# Fitting a helical minibinder to a DUF985 protein

How do you grip a surface that mixes oily rings, charged side chains and exposed backbone? A binder has to cover the greasy parts while giving a partner to any polar group it takes away from water. That is the problem posed by this site on a DUF985 domain-containing protein from Chaetothyriales.

The target, possibly one domain of the full protein: MAPSADSIIATLNLTAHPEGGYFRETFRDDSSSPQQSRPASTLIYYLLRSTQFSALHRLDATEVWHFYAGTAALEVVELPVDGDGRVGPKVTRLGMRLEEGERPQCVVGKGTWFGARLAREGGGGEGEGERWALVGCTVAPGFLFEKFEMGSRERLLAEWPGCEDVVRELTRDG

The starting minibinder, 74 residues long: MTEEEKKEKFIEFLEELLEKNGDISLEDLSEEILKFTRKNGVKYGMDAFYRLLASGKLTSKEILEELIEIVKSQ

A model of the two together, with the target as the first chain:
């Protein structure tokens, strides 16, 4: 029997993340460059449940998503880095069904707008059971909240017209 | 708004939230702080908030108390 999202949140001491979902930072490597106090890397648990998404955001560092478990796969959605914005989004299906093309790792380059959602077709029992996915996220150099930028729907629609559907889905109007 | 004015407005917001709703859930606390900082262009104190939140060990009241002290001291 798969654990519930609530039991995972309680067991791992997860708390709400500003982008959406639940997280806890488990590692921060403070032995970074002697000239700067930025951590060399950071690592979190991150959980999405069926009523949530990871809103489009960007960092000044590379972020790697590692799939751990879930009743659903997770889609990592990146807005293209080209300047013209007419190309559609890059979608990576994060999960363990390797024979269906899922991969348990996804690397998002620094400066890329990206977010995530539960994959729609990987969920068991539509309309009954809660769907969730648990991942790890590594950021190197380490995560600094002051470098974390949430996307505005209006700006992203203007700059990425080829990604309208995902921008509308993965933003929160404030 | 100057950075000092943003800091003062942020402190007032945090103190009001602590006084009137210090038992707010962590999910709702995060939403309120994000909403305020986005609306007012506040980046000051956000790494401190993140680290307090990311520990997984503090209540909303404890986070608000610590964050207020950190923001005031800087």
């Amino acid at each position: 029997m798969a654990p519930s999202a609530d039991s995972i949140i309680a067991t791992l001491n997860l708390t709400a993340h500003p982008e959406g979902g639940y997280f806890r930072e488990t590692f921060r490597d403070d032995s970074s460059s002697p000239q700067q106090s930025r951590p060399a890397s950071t690592l979190i648990y991150y959980l999405l449940r069926s009523t949530q998404f990871s809103a489009l955001h960007r960092l000044d560092a590379t972020e790697v998503w590692h799939f751990y478990a879930g009743t659903a796969a997770l889609e990592v959605v990146e807005l293209p880095v080209d300047g013209d914005g007419r190309v559609g989004p890059k979608v990576t299906r994060l999960g363990m069904r390797l024979e269906e093309g899922e991969r348990p790792q996804c690397v998002v380059g620094k400066g890329t707008w990206f977010g995530a959602r539960l994959a729609r077709e990987g969920g068991g029992g539509e309309g009954e059971g809660e769907r969730w996915a648990l991942v790890g996220c590594t950021v190197a150099p380490g995560f600094l909240f002051e470098k974390f930028e949430m996307g505005s729907r209006e700006r992203l629609l203007a700059e990425w017209p080829g990604c309208e559907d995902v921008v509308r889905e993965l933003t929160r109007d404030g | 708004m100057t950075e000092e004015e943003k800091k003062e407005k942020f402190i007032e917001f945090l103190e009001e939230l602590l006084e009137k709703n210090g038992d707010i859930s962590l999910e709702d606390l995060s939403e309120e702080i994000l909403k305020f900082t986005r609306k007012n262009g506040v980046k000051y104190g956000m790494d401190a908030f993140y680290r307090l939140l990311a520990s997984g060990k503090l209540t909303s009241k404890e986070i608000l108390e610590e964050l207020i002290e950190i923001v005031k001291s800087q």

All structures and changes in binding here come from computation, not experiment. Each round makes one or more swaps in the template, the best design so far.

## The contact helices

Q: Round 1 tries L26Q in binder helix 2. What happens?

A: Predicted binding is about the same, so the template stays. Leu26 only grazes the target's Thr15 and Ala16. Gln26 hydrogen bonds to Thr15, perhaps merely replacing a bond to water.

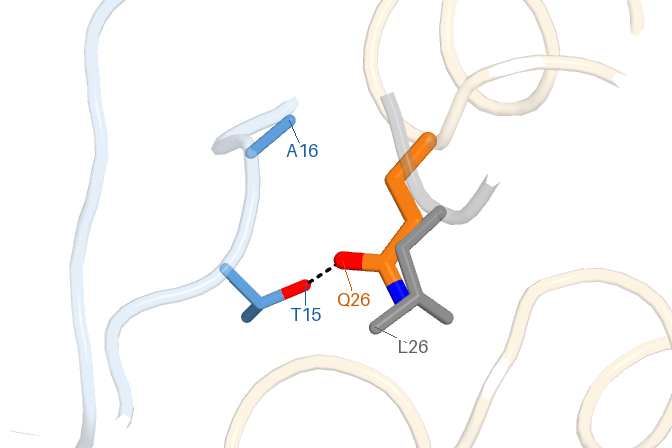
L26Q beside target Thr15 and Ala16, with the old side chain gray, the new one orange and target residues blue. The close-ups each come from a single predicted structure, whose polar contacts are dashed; only those that persist from model to model count as bonds in the text.

Q: What about E27K in helix 2 with Y50L in helix 3?

A: The modelled interaction gets weaker, and both are dropped. In the template, Glu27 hydrogen bonds to target Tyr22, and Tyr50 nestles against target Phe23, Phe143 and Phe145. Reversing the charge or removing the ring could be responsible, but the variant cannot be placed reliably enough to tell.

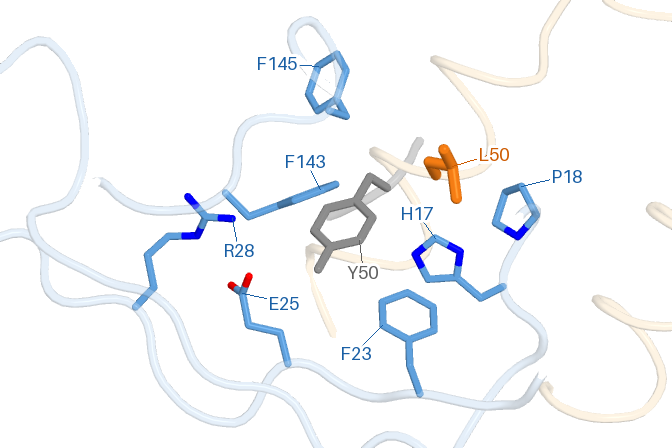
Y50L with target residues including Phe23, Phe143 and Phe145.

Q: Round 3 combines L34D in helix 2 with Y50S, R51Y and L53R in helix 3. How does it fare?

A: The set is predicted to diminish binding and is discarded. Leu34 normally meets target Pro18, Arg51 lies against target Arg28, and Tyr50 and Leu53 share target Phe23. No trustworthy bound structure emerges, though small or charged polar groups would plausibly cover the oily patches poorly.

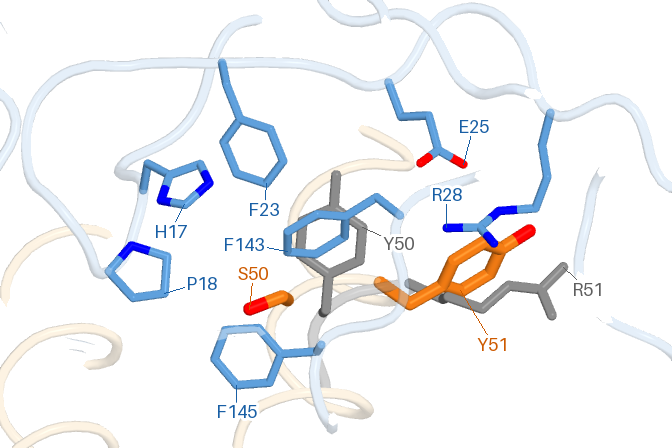
R51Y and Y50S near target Phe23, Arg28 and Phe145, with the variant laid onto the earlier design's pose.

## Around the target's Phe145

Q: What does the charge reversal R38E do in helix 2?

A: It leaves the modelled interaction essentially level and is not kept. Arg38 just brushes target Ser152, and Glu38 finds no lasting partner. Binder Leu34 picks up target Phe145, without evident benefit.

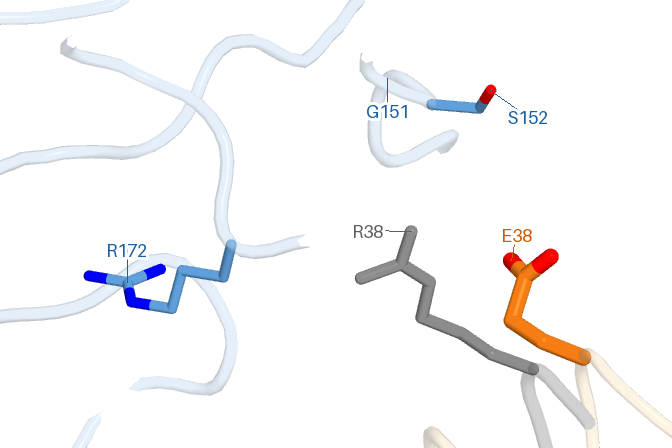
R38E near target Gly151, Ser152 and Arg172.

Q: Round 5 puts E31Y and L34Y on the same helix. What follows?

A: The pair is predicted to boost binding and enters the template. Where Glu31 had no stable contact, Tyr31 rests on target Met150 and Arg172. Leu34 touched target Pro18, whereas Tyr34 reaches Phe145, Phe148 and Met150 and hydrogen bonds to the Met150 backbone. Tyrosine's ring and hydroxyl seem to suit this mix of grease and backbone, outweighing lost hydrogen bonds from binder Glu27 and Asp47. Neither swap is tested alone.

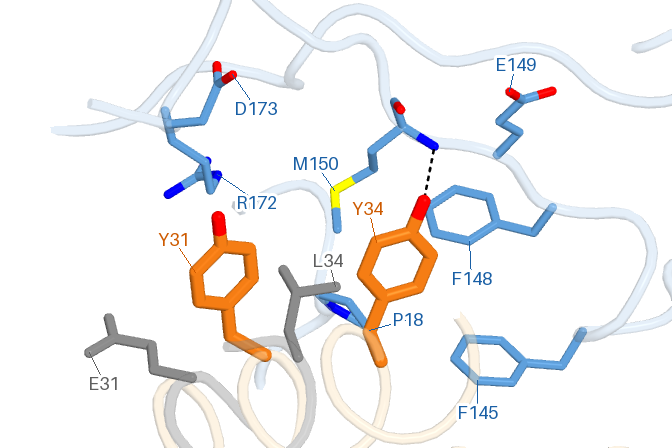
L34Y and E31Y with target Phe145, Phe148, Met150 and Arg172.

Q: And F49W in helix 3?

A: The modelled interaction gets stronger, so Trp49 stays. Both rings lean on target Phe145, but tryptophan's broader face probably covers it better. Binder Arg38 also gains a hydrogen bond to that residue's backbone, while binder Met46 leaves target Glu146.

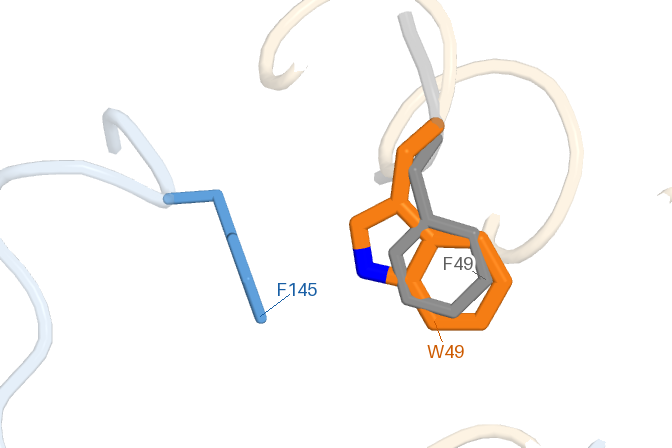
F49W beside target Phe145.

Q: Round 7 makes Y34W in helix 2 and Y50V, L53Y and A54V in helix 3. What is the result?

A: Together they are predicted to diminish binding sharply, and none is kept. The variant has no dependable placement, so only the old contacts offer clues. Trp34 lacks tyrosine's hydroxyl for bonding to target Met150, and Val50 has no ring for the phenylalanine cluster. Larger residues at 53 and 54 might crowd target Phe23 or disturb Ala54's backbone bond to target Glu25.

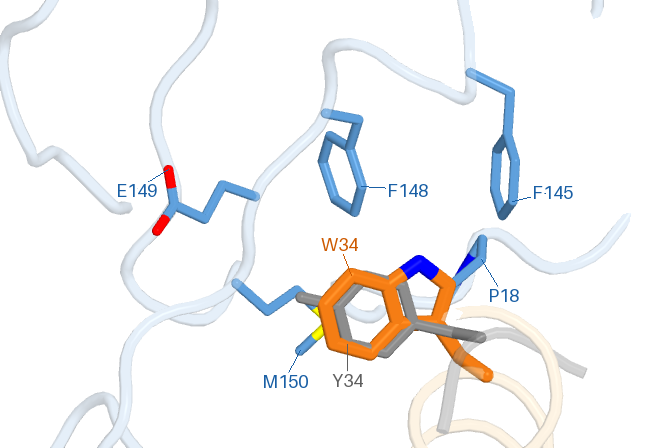
Y34W among target Pro18, Phe145, Phe148 and Met150.

## Along the target's Thr15 strand

Q: What if L26Q returns alongside K57F, in the loop after helix 3?

A: The modelled interaction gets much stronger, and both join the template. Unlike the glancing leucine, Gln26 settles against target Thr15 and Ala16 and hydrogen bonds to the Ala16 backbone. Phe57 lies on target Asn13, where Lys57 had no steady partner. Binder Glu27 regains its bond to target Tyr22 but loses a salt bridge to Arg172. The neutral round 1 makes Phe57 tempting to credit, yet the template has changed since then, so the shares remain uncertain.

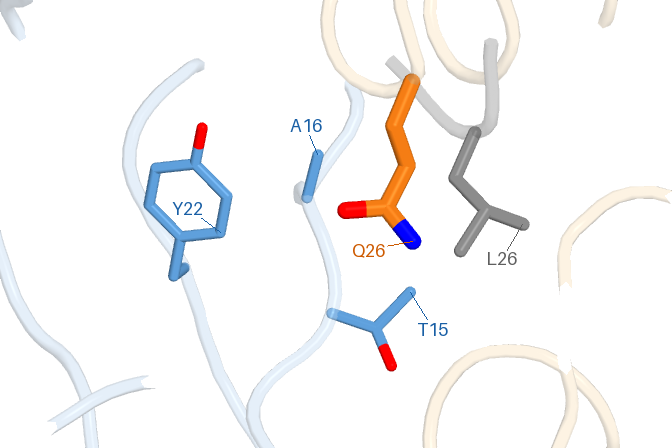
L26Q with target Thr15, Ala16 and Tyr22.

Q: Round 9 tries S30V, a turn along helix 2. How does it do?

A: Valine is predicted to boost binding and is carried forward. Ser30 touched target Pro18 and hydrogen bonded to the Ala16 backbone. Val30 gives up that bond but fits against Ala16, His17 and Pro18, suggesting that snug packing is worth more here. A salt bridge also appears between binder Arg51 and target Glu25.

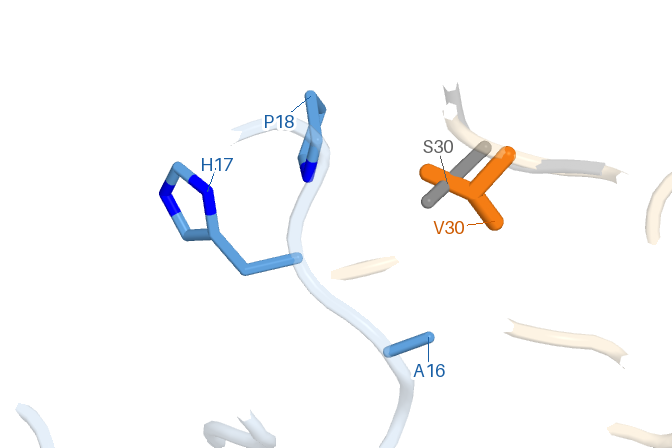
S30V beside target Ala16, His17 and Pro18.

## The rim and the scaffold behind it

Q: What comes of V42I in a loop plus L52E in helix 3?

A: Predicted binding holds steady, and the template is unchanged. Neither position keeps contact with the target before or after, and small shifts elsewhere bring no net gain.

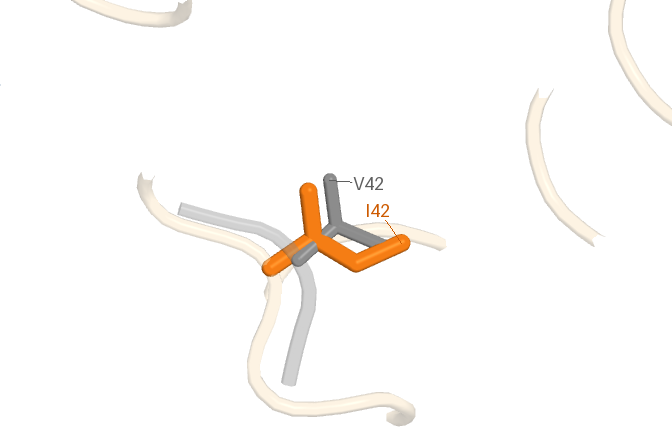
V42I, with no target residue close enough to draw.

Q: Round 11 reverses a charge in helix 4 with E66K. What is the effect?

A: The modelled interaction hardly moves, so Glu66 remains. Neither side chain engages the target. Binder Arg51 loses its bridge to target Glu25 at no apparent cost.

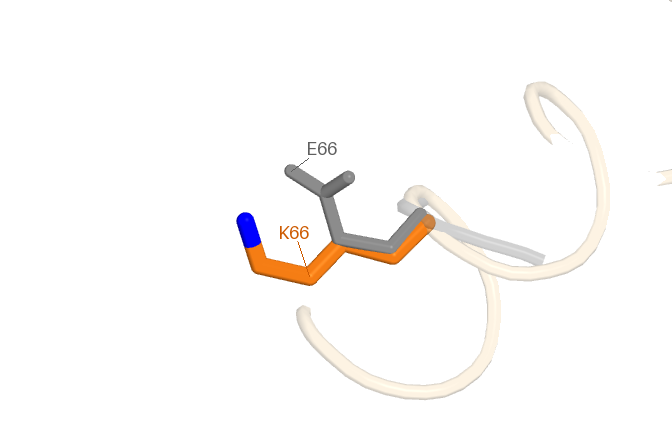
E66K, with no target residue within drawing range.

Q: How about Y44L, in the loop between helices 2 and 3?

A: The modelled interaction gets far weaker, and Tyr44 is retained. Neither residue holds onto the target, so direct contacts do not explain this. Elsewhere, binder Gln26 loses its bond to target Ala16, Glu27 its packing on target Tyr22, and Tyr50 its contact with target Phe143. Tyr44 may help position the helices.

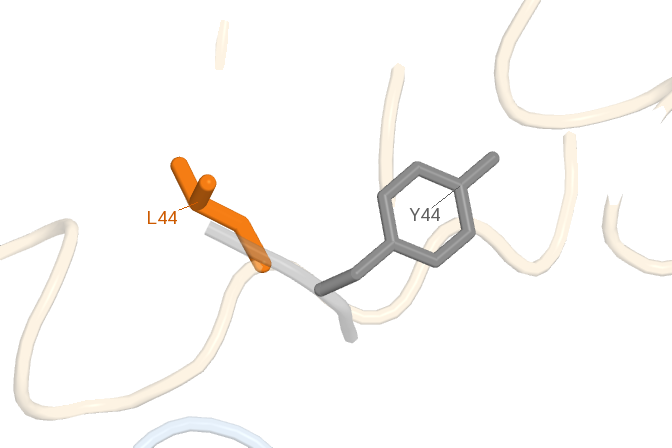
Y44L, with the old binder laid onto the new pose and no target residue near enough to draw.

Q: Round 13 changes the loop after helix 3 with G56D and F57L. What happens?

A: These swaps are predicted to diminish binding and are left behind. Gly56 made a backbone hydrogen bond to target Thr15, while Phe57 held target Asn13 through both packing and a backbone bond. Asp56 now touches target Asn13 and Arg24, but Leu57 disengages and those bonds vanish. The loop may need glycine's flexibility, the ring, or both.

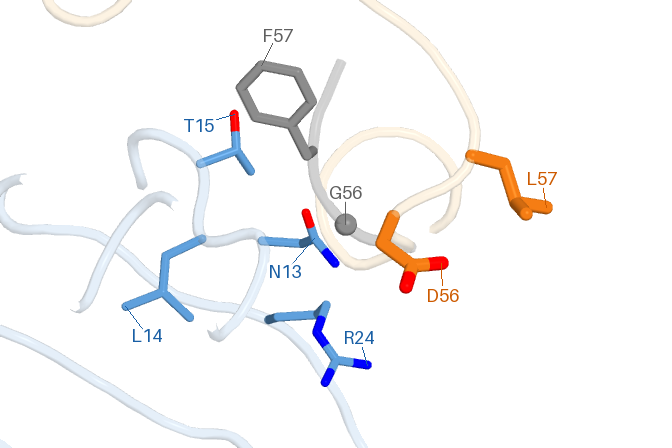
G56D and F57L near target Asn13, Leu14, Thr15 and Arg24.

Q: What do R38Q and R51T do on the contact helices?

A: Predicted binding is little changed, and the template keeps both arginines. Arg38 only skimmed target Phe148 and Glu149. Arg51 paired with target Glu25 but also sat against the positive Arg28. Neither replacement makes a lasting contact, so lost attraction and relieved repulsion may cancel.

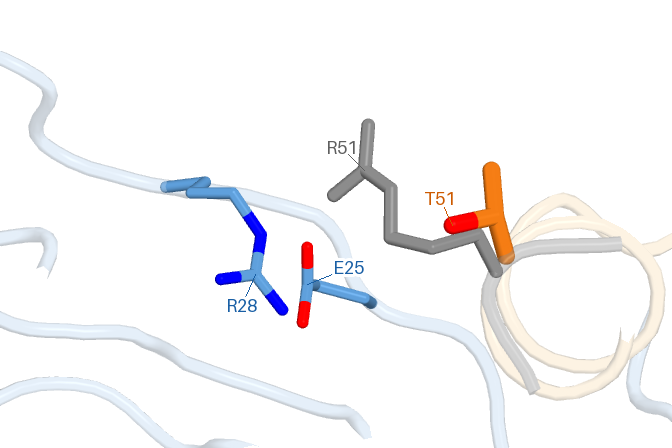
R51T with target Glu25 and Arg28.

Q: Round 15 places I63K in helix 4. Where does that lead?

A: The modelled interaction weakens, so Ile63 stays. Both residues merely graze target Thr15, leaving no clear explanation in the contacts. Lysine may unsettle the binder's own packing, which could be why Trp49 loses touch with target Pro18.

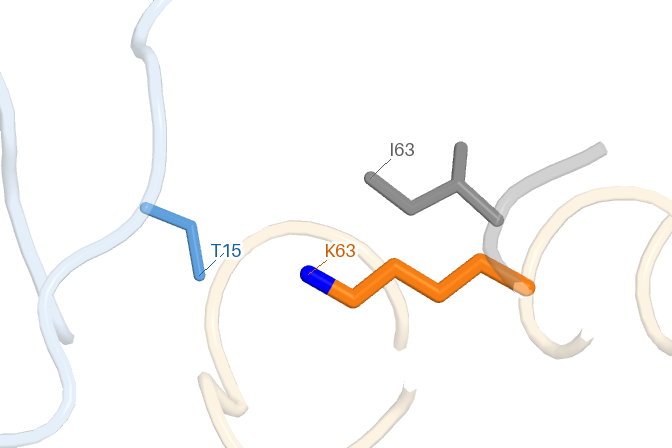
I63K near target Thr15.

Q: What about K20N in helix 1, N21D and I24M in the next loop, and T37A in helix 2?

A: This combination is predicted to boost binding and becomes the template. None of these positions has a steady target contact, before or after. Binder Tyr50 gains a hydrogen bond to target His17, while Leu53 leaves target Pro18. The effect is presumably indirect and cannot be assigned to one swap.

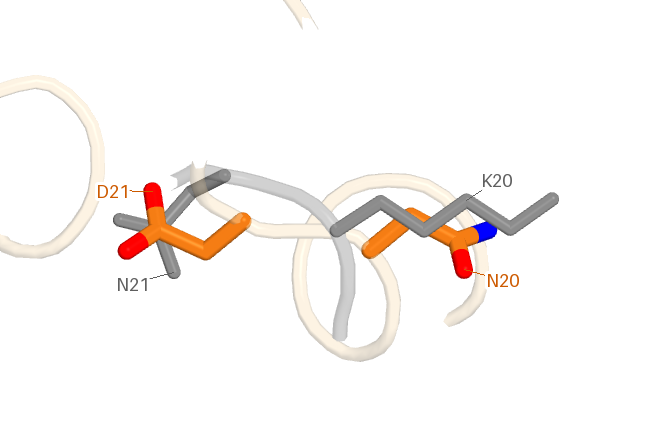
K20N and N21D, with no target residue close enough to show.

## What this target wants

The best design comes from round 16 and is predicted to bind far more strongly than the start. It carries K20N, N21D, I24M, L26Q, S30V, E31Y, L34Y, T37A, F49W and K57F.

Its sequence: MTEEEKKEKFIEFLEELLENDGDMSQEDLVYEIYKFARKNGVKYGMDAWYRLLASGFLTSKEILEELIEIVKSQ

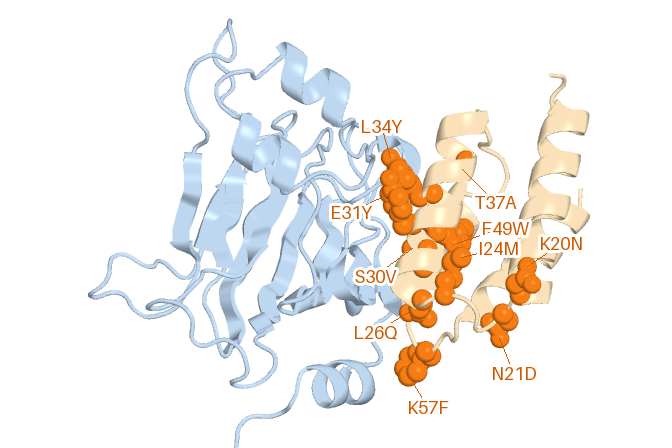
The whole final complex, with the target pale blue, the binder pale orange and side chains that differ from the start as orange spheres.

The predictions favor aromatic side chains around the target's Phe145: binder Tyr34, Trp49 and Tyr50, with Tyr31 covering target Met150 nearby. Along the target's stretch from Asn13 to Pro18, they favor a compact hydrophobe at binder position 30, and a hydrogen-bonding Gln26 together with Phe57. Binder Glu27 bonds to target Tyr22, while Leu53 and the small Ala54 cover target Phe23 and add backbone bonds.

They also favor keeping binder Tyr44, Ile63 and the Gly56–Phe57 loop, even though the first two scarcely meet the target. Replacing Tyr50 looks risky, since every variant without it has weaker predicted binding, although each carries other swaps too. Charge changes at binder positions 38, 52 and 66 offer no predicted gain.